# Fitting a minibinder to a bacterial aldehyde-activating protein

A phenylalanine stands out from a strand near the N terminus of the target, a bacterial aldehyde-activating protein. Just beyond it runs a loop with an arginine between two cysteines, and a neighbouring loop presents a glutamate. A 69-residue minibinder lays two helices and a short tail across this surface.

Target sequence, possibly one domain of the protein: MHYSSFCRCGQIQVNLSLPKPIDTYAPRACDCDFCTSRSASYLSDPDGMLQITKAEELEQLKQGSGQAIFWQCKSCHDLIGVTHEFKNGIQGTVNANLFAEGHELQSSIAVSPKTLSPEIKRERWREVWMKVKFTP

Starting binder: VTEAEIQLALALKAASLRSLYENRRRFASPAAYRRAERRVRRFFNRLLHRLNEEYDRQQRARGGKPLFQ

Predicted complex (target, then binder):
Amino acid sequence: MHYSSFCRCGQIQVNLSLPKPIDTYAPRACDCDFCTSRSASYLSDPDGMLQITKAEELEQLKQGSGQAIFWQCKSCHDLIGVTHEFKNGIQGTVNANLFAEGHELQSSIAVSPKTLSPEIKRERWREVWMKVKFTP
Amino acid sequence: VTEAEIQLALALKAASLRSLYENRRRFASPAAYRRAERRVRRFFNRLLHRLNEEYDRQQRARGGKPLFQ
Repeated sequence: MHYSSFCRCGQIQVNLSLPKPIDTYAPRACDCDFCTSRSASYLSDPDGMLQITKAEELEQLKQGSGQAIFWQCKSCHDLIGVTHEFKNGIQGTVNANLFAEGHELQSSIAVSPKTLSPEIKRERWREVWMKVKFTP
Repeated sequence: VTEAEIQLALALKAASLRSLYENRRRFASPAAYRRAERRVRRFFNRLLHRLNEEYDRQQRARGGKPLFQ
């Protein structure tokens, strides 16, 4: 299943490959201040893939220890996704709001990753997040 | 349906979103801008869904690859 979307200003294209239809997924809504201020929720599948175009038009935001990198459009500041670089490659998750229009996503599930140790967070990301490719 | 037609629809979606964003302050309110954005996204998402379905059906009939890997 392949889905494409854009940031609010159309600069960044996002391509999402999922093993199941997107409407079978419940986005995960993080309760941290950054995510709640953006009304952010996230989609991933360990068998999926996320492609993000025009990496030079993105800006990075780090939080806390800098383990996860938040990516937003330089121009419109729309949140694209979140990544972590493991030794064997980049994994991440995508902002579900980019796909909300025209798809009937499941209701969001509240999650509280801030209660987990850094080590447990990384293992959870390895199990749940998808491969990420940045392209020009 | 051709790959070029799908790429054109993607380019038109991007250009439409850019035009709305560049003119967002000319809308009666931020909410009016976001309603216009939602209508554009809904239109192109329906169009692209149909184009991608037809392209993939044609590729399966010819033994070709899906558009995205």

Every structure and binding outcome described here comes from computation, and none has been measured.

At the start, the binder's first helix surrounds target Phe6 with Leu10, Lys13, Ala14 and Leu17. On its second helix, Glu37 pairs with target Arg8, while Arg38, Arg41, Arg42 and Asn45 gather around target Glu101. Each trial makes substitutions in the parent, the best binder so far, and is judged against it.

## Trial 1: Thr21 and Gln38

With threonine in place of Tyr21 and glutamine in place of Arg38, the binder is far less likely to bind, by the model. In the parent, Tyr21 lies against target Arg8, Cys9 and Cys76, and Arg38 rests on target Glu101. The variant cannot be placed reliably. Shorter side chains may leave both patches uncovered, but the two effects cannot be separated. The parent stays.

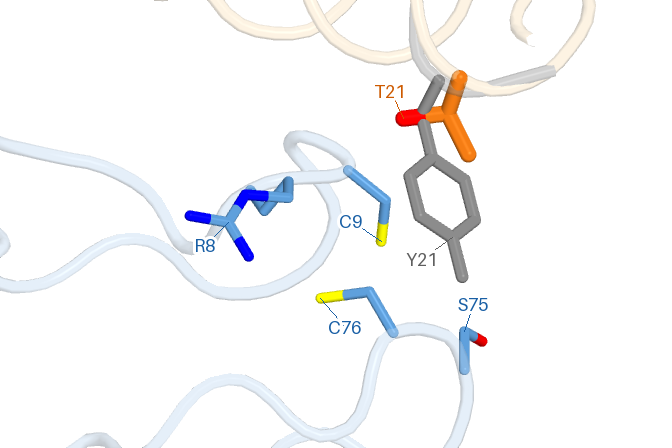
Threonine (orange) in place of Tyr21 (gray), overlaid on the parent's pose, with target Arg8, Cys9 and Cys76 in blue. Throughout, dashed lines are the polar contacts of just the one model drawn; the text goes by what most predictions agree on, which may be fewer bonds.

## Trial 2: Asp37, Asn45 to Asp, and Trp68

Aspartate in place of Glu37, aspartate in place of Asn45 and tryptophan in place of Phe68 together give higher predicted affinity. In the tail, Trp68 keeps the old ring's contact with target His2 and extends to target Asn15. Asp37 preserves the salt bridge to target Arg8, though close to the negative charge of target Glu101. Asp45 gives up the asparagine's hydrogen bond to that glutamate's backbone. The larger ring is a plausible source of the gain, but it is not tested alone. All three substitutions are carried forward.

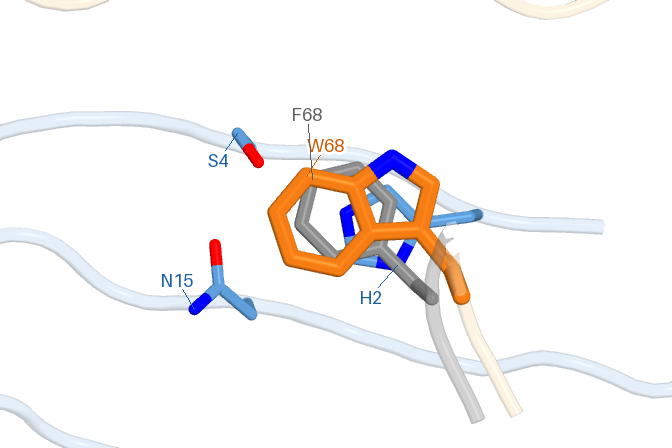
Tryptophan in place of Phe68, beside target His2, Ser4 and Asn15.

## Trial 3: Arg14, Arg37 and Gln68

Arginine in place of Ala14, arginine in place of Asp37 and glutamine in place of Trp68 leave the prediction about level. Arg14 still touches target Phe6 and adds hydrogen bonds to the target's Gln13 and the backbone of Gly10 and Gln11. Arg37 switches salt-bridge partner from target Arg8 to Glu101, yet remains near Arg8's positive charge. Gln68 lets go of the target. Gains and losses may cancel, and the parent is retained.

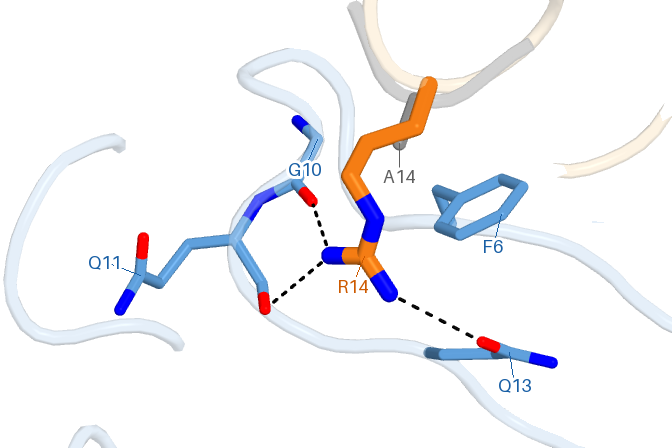
Arginine in place of Ala14, with target Phe6, Gly10, Gln11 and Gln13.

## Trial 4: Pro10, Ile17 and Glu42

A variant with proline in place of Leu10, isoleucine in place of Leu17 and glutamate in place of Arg42 comes out far behind in the prediction. Both leucines sit against target Phe6 in the parent, whereas Arg42 only grazes target Glu101 and Gly102. No dependable binding mode emerges. Proline could disrupt the first helix, isoleucine could fit the ring poorly, and glutamate could repel target Glu101. None is kept.

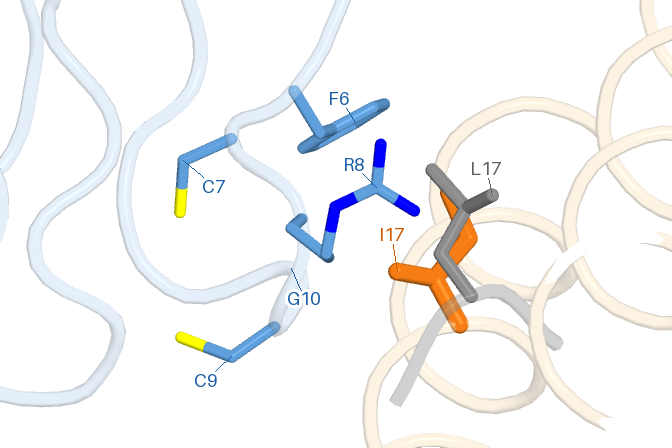
Isoleucine in place of Leu17, near the target stretch from Phe6 to Gly10.

## Trial 5: His38, Asn41 and Trp69

Histidine in place of Arg38, asparagine in place of Arg41 and tryptophan in place of Gln69 lower predicted affinity sharply. The parent's Arg38 forms a salt bridge with target Glu101. Its Arg41 hydrogen-bonds to the target's Ser5 and the backbone of Phe6 and Cys7, while Gln69 hardly reaches target Met49. The variant has no trustworthy pose to inspect, but losing the arginines looks the likelier cause. The parent stands.

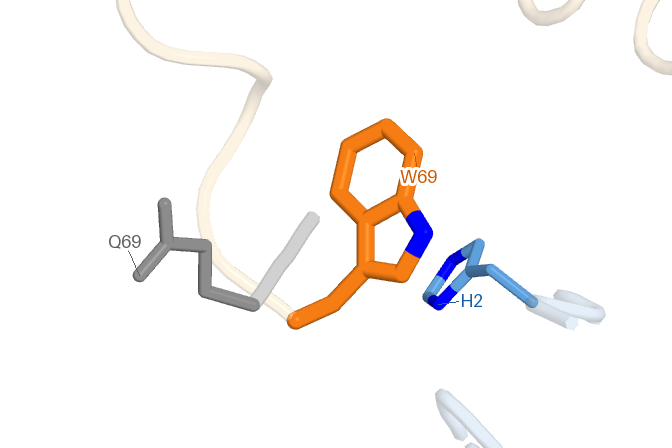
Tryptophan in place of Gln69, overlaid on the parent's pose near target His2.

## Trial 6: Phe41 and Ser68

With phenylalanine in place of Arg41 and serine in place of Trp68, the binder is predicted to bind much more weakly. The model finds no convincing arrangement, and the variant is dropped. Phenylalanine cannot supply Arg41's hydrogen bonds, and serine is too small to cover target His2 and Asn15 as tryptophan does. Since trial 3 loses the tryptophan without a net penalty, suspicion falls mainly on position 41.

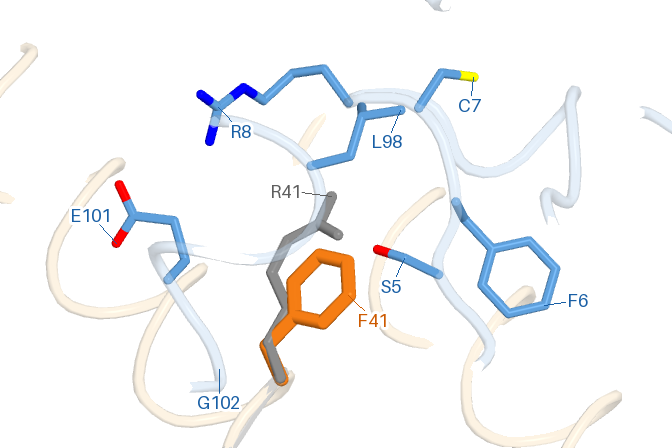
Phenylalanine in place of Arg41, overlaid on the parent's pose among target Ser5, Phe6, Cys7 and Glu101.

## Trial 7: Ile17 and Ala21

Isoleucine in place of Leu17 and alanine in place of Tyr21 make binding far less likely, by the model. These positions lie a helical turn apart, with Leu17 on target Phe6 and Tyr21 on target Arg8, Cys9 and Cys76. Alanine removes most of a packing surface, and isoleucine moves a branch next to the backbone, which suits a helix less well. Either could matter, as the variant's placement is uncertain. Neither is adopted.

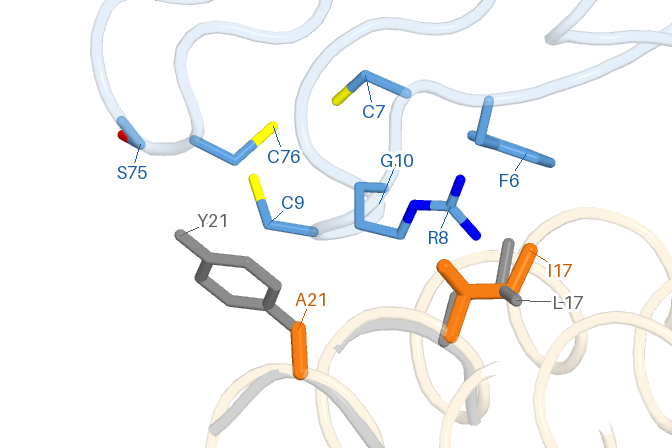
Alanine in place of Tyr21 and isoleucine in place of Leu17, overlaid on the parent's pose with target Phe6, Arg8, Cys9 and Cys76.

## Trial 8: Glu17 and Tyr68

Given glutamate in place of Leu17 and tyrosine in place of Trp68, predicted affinity is much lower. Again no reliable complex forms in the model. Tyrosine at least keeps a ring for target His2 and Asn15, whereas glutamate puts a charge where leucine covers target Phe6. Burying that charge is probably the greater cost. The parent is unchanged.

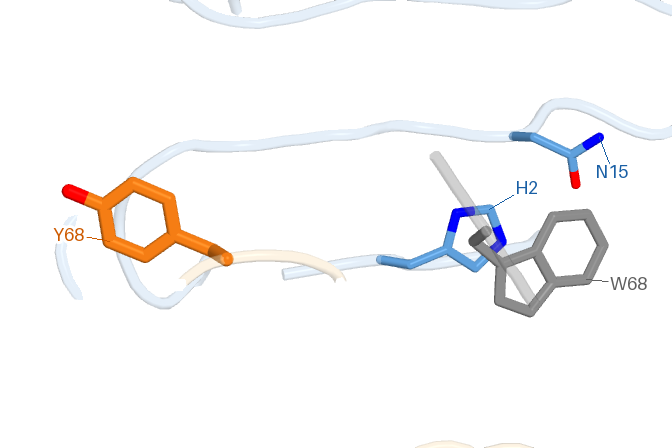
Tyrosine in place of Trp68, overlaid on the parent's pose beside target His2 and Asn15.

## Trial 9: Gln37 and Arg68

With glutamine in place of Asp37 and arginine in place of Trp68, the modelled interface deteriorates badly. Gln37 trades the salt bridge with target Arg8 for a hydrogen bond to its backbone, and Arg68 leaves target His2 and Asn15. Binder Tyr21 also slips off target Arg8, although binder Arg42 gains a salt bridge to target Glu101. Trial 3 absorbs similar losses at positions 37 and 68, so the contacts do not fully explain this drop. The variant is discarded.

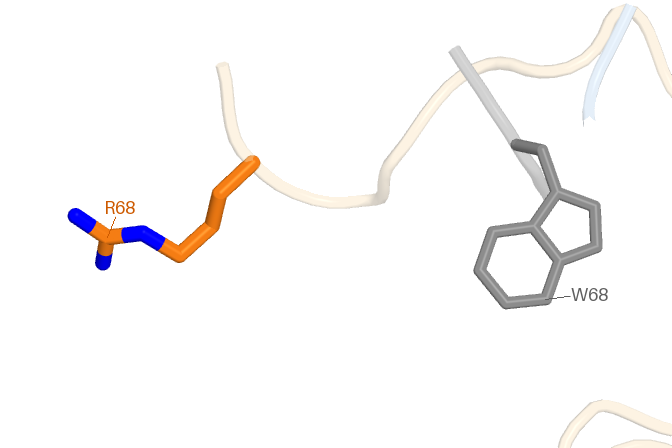
Arginine in place of Trp68, with the parent overlaid on the new pose and no target residue near enough to draw.

## Trial 10: Tyr13 and Asn45

Tyrosine in place of Lys13 and asparagine in place of Asp45 bring the binder out ahead in the prediction. Tyr13 stays against target Phe6 and hydrogen-bonds to target Ser5, replacing lysine's bond to the backbone of target Ser4. Where Asp45 only skims the surface, Asn45 bonds to the target's Ser5 and the backbone of Leu98 and Glu101. An amide can donate hydrogen bonds to backbone carbonyls and a carboxylate cannot, which may be part of the gain. Although binder Asp37 loses its salt bridge, this variant becomes the parent.

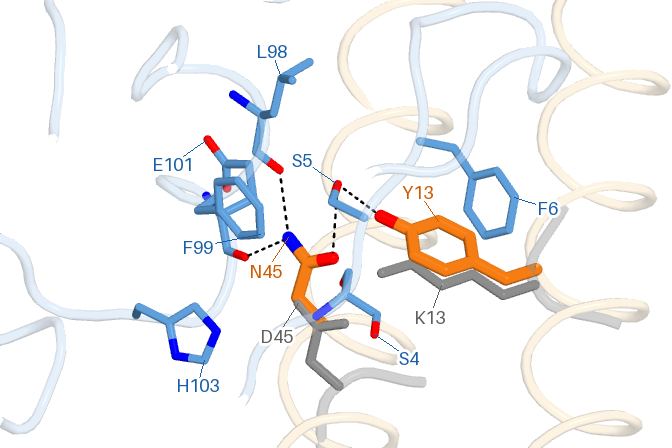
Asparagine in place of Asp45 and tyrosine in place of Lys13, with target Ser5, Phe6, Leu98 and Glu101.

## Trial 11: Ile21 and Arg49

After isoleucine in place of Tyr21 and arginine in place of His49, predicted affinity is essentially unchanged. Ile21 loses target Cys76 but still covers target Arg8 and Cys9, suggesting that a sizeable hydrophobic group can serve without a ring. On the second helix, Arg49 keeps histidine's packing against target Tyr3 and His103. It exchanges a bond to the backbone of target His2 for a bond to that His103 and a salt bridge to target Asp23. The parent remains.

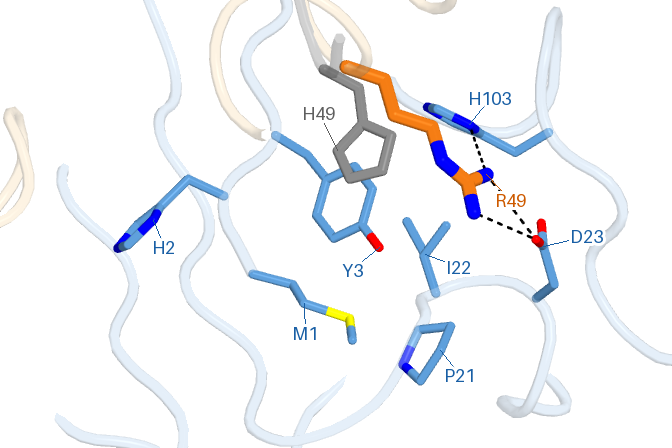
Arginine in place of His49, with target His2, Tyr3, Asp23 and His103.

## Trial 12: Asp49 and Gln68

Aspartate in place of His49 and glutamine in place of Trp68 leave the binder about as likely to bind, by the model. Asp49 also lies against target Tyr3 and His103, hydrogen-bonding to the latter, so this position seems to accept either charge. Gln68 gives up the tryptophan's contacts with target His2 and Asn15, which appear dispensable in this setting. Neither substitution is taken up.

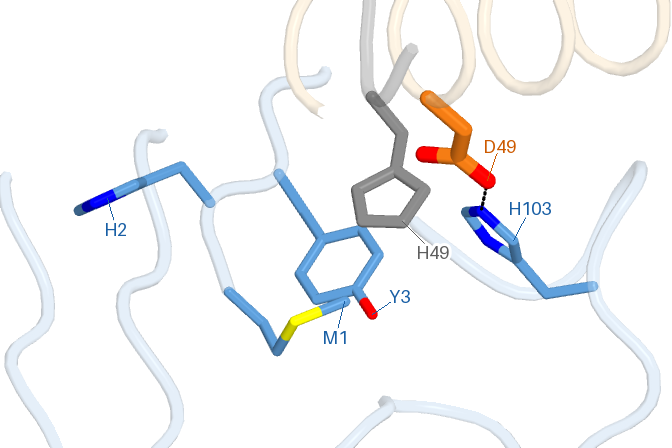
Aspartate in place of His49, beside target His2, Tyr3 and His103.

## Trial 13: Ala10, Glu37 and Pro65

With alanine in place of Leu10, glutamate in place of Asp37 and proline in place of Lys65, the modelled interface improves. Asp37 scarcely reaches target Arg8 in the parent, and the longer glutamate restores the salt bridge. Ala10 loses target Gln13 but still meets target Phe6, while binder Arg41 gains a salt bridge to target Asp78. Position 65 makes no lasting contact before or after, though proline might stiffen the tail. The credit cannot be divided, and all three pass into the new parent.

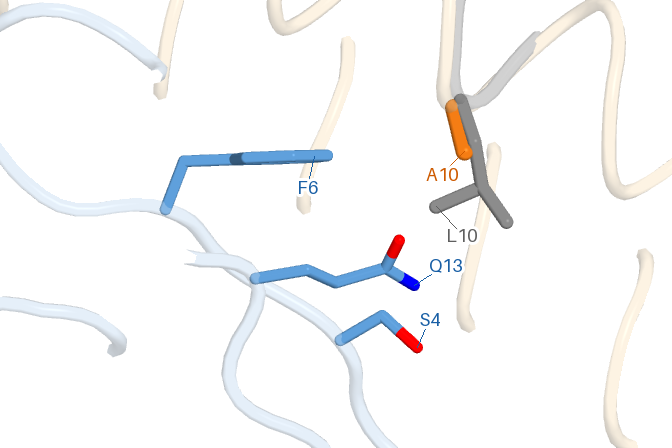
Alanine in place of Leu10, with target Ser4, Phe6 and Gln13.

## Trial 14: Lys13, His45 and Tyr48

A binder with lysine in place of Tyr13, histidine in place of Asn45 and tyrosine in place of Leu48 is predicted to bind far more weakly. The parent's Tyr13 and Asn45 both hydrogen-bond to target Ser5, and Leu48, on the second helix, rests on target Ser4. The variant cannot be positioned with confidence. Changing so much around this short strand segment may spoil the fit, and the parent is kept.

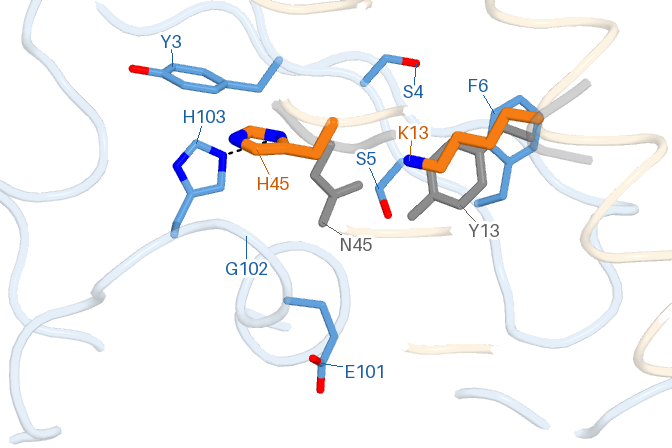
Histidine in place of Asn45 and lysine in place of Tyr13, near target Ser4, Ser5, Phe6 and Glu101.

## Trial 15: Asp37 and Tyr48

Aspartate in place of Glu37 and tyrosine in place of Leu48 put the variant far behind in the prediction. The shorter acid loses its salt bridge to target Arg8. Tyr48 adds contact with target Tyr3 and a hydrogen bond to target Ser4, but binder Ala10 and Ala14 lose target Phe6 and Gly10 respectively, and binder Arg41 parts from target Asp78. Since earlier parents tolerate Asp37, the bulky tyrosine may be shifting the helices. Both substitutions are rejected.

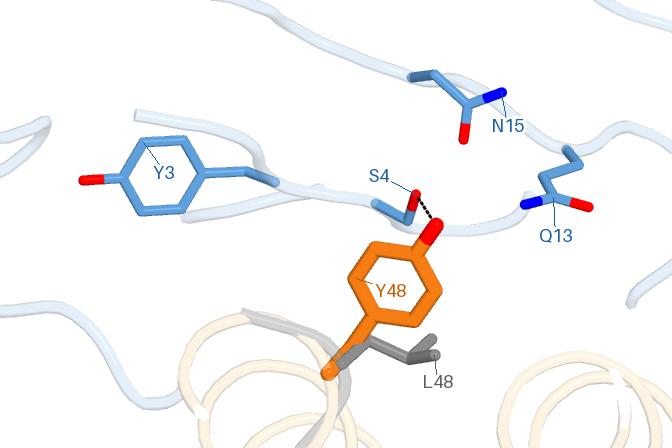
Tyrosine in place of Leu48, with target Tyr3, Ser4, Gln13 and Asn15.

## Trial 16: His45 and Phe68

Histidine in place of Asn45 and phenylalanine in place of Trp68 give lower predicted affinity. His45 keeps asparagine's hydrogen bonds and adds packing against target Ser5, Phe99 and His103, but binder Tyr13 loses its bond to that serine. In this parent Trp68 spreads over target His2, Asn15, Leu16, Ser17, Met49 and Gln51, of which Phe68 retains only His2 and Asn15. Crowding at position 45 or the smaller ring could be responsible. The parent holds.

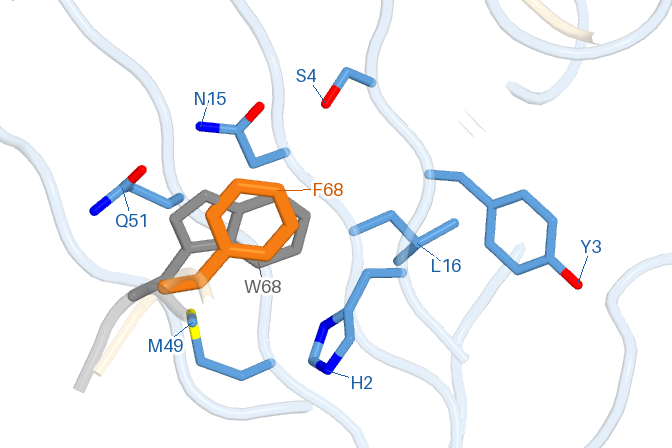
Phenylalanine in place of Trp68, with target His2, Asn15, Leu16, Met49 and Gln51.

## Trial 17: Ala42 and Asp45

With alanine in place of Arg42 and aspartate in place of Asn45, the binder is less likely to bind, by the model. Ala42 loses the salt bridge to target Glu101 and most of the packing there and on target Gly102. Asp45 still bonds to target Ser5, but no longer to the backbone of target Leu98 and Glu101. Both substitutions plausibly loosen the hold on this acidic loop, and neither is kept.

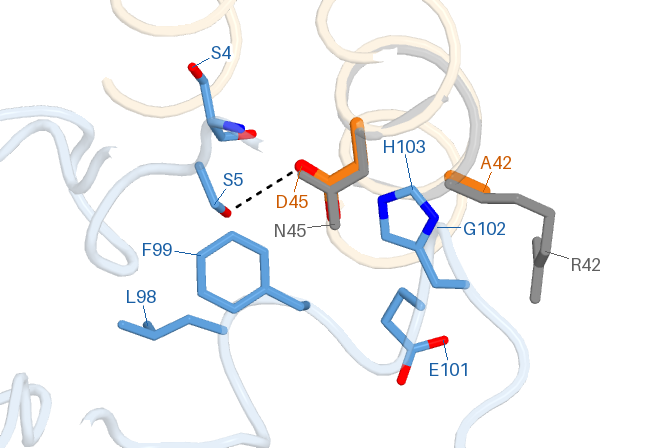
Aspartate in place of Asn45 and alanine in place of Arg42, with target Ser5, Leu98, Glu101 and Gly102.

## The final design and what the target wants

The best design is that of trial 13: VTEAEIQLAAALYAASLRSLYENRRRFASPAAYRRAERRVRRFFNRLLHRLNEEYDRQQRARGGPPLWQ

It differs from the start by Ala10, Tyr13, Pro65 and Trp68, with Glu37 and Asn45 both restored. It comes out far ahead of the starting binder in the prediction, and its interface is modelled with confidence.

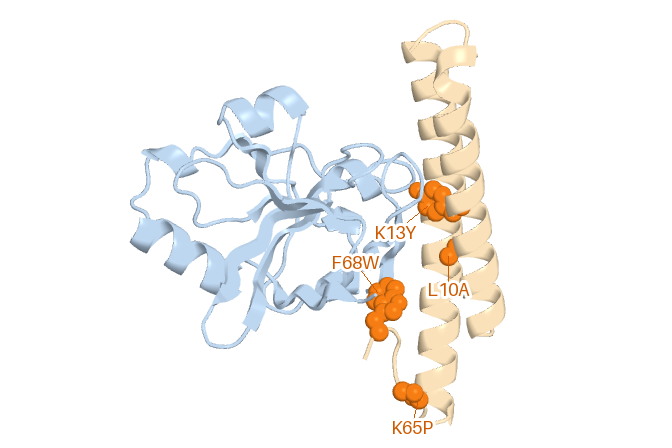
The whole final complex, with the target pale blue, the binder pale orange and side chains that differ from the start as orange spheres.

Because every trial combines substitutions, the preferences at single positions are inferences. On the first helix, the predictions favor an uncharged cover for target Phe6, built from Ala10, Tyr13, Ala14 and Leu17, with Tyr13 also bonding to target Ser5. Position 21 appears to need hydrophobic bulk, tyrosine or isoleucine, against target Arg8 and Cys9.

On the second helix, they favor hydrogen-bond donors that reach target Ser5 and nearby backbone, namely Arg41 and Asn45. Binder Arg38 and Arg42 suit target Glu101, and glutamate at position 37 pairs with target Arg8 more consistently than aspartate. Position 49 is permissive. In the tail, tryptophan at 68 gives the broadest contact, though some variants stay level without it.

The predictions disfavor designs that replace Leu17 or Arg41, shrink position 21 to alanine or threonine, put proline in the first helix, strip the arginines facing target Glu101, or introduce histidine at 45 or tyrosine at 48. Added local contacts seem to help only when the rest of the interface stays seated.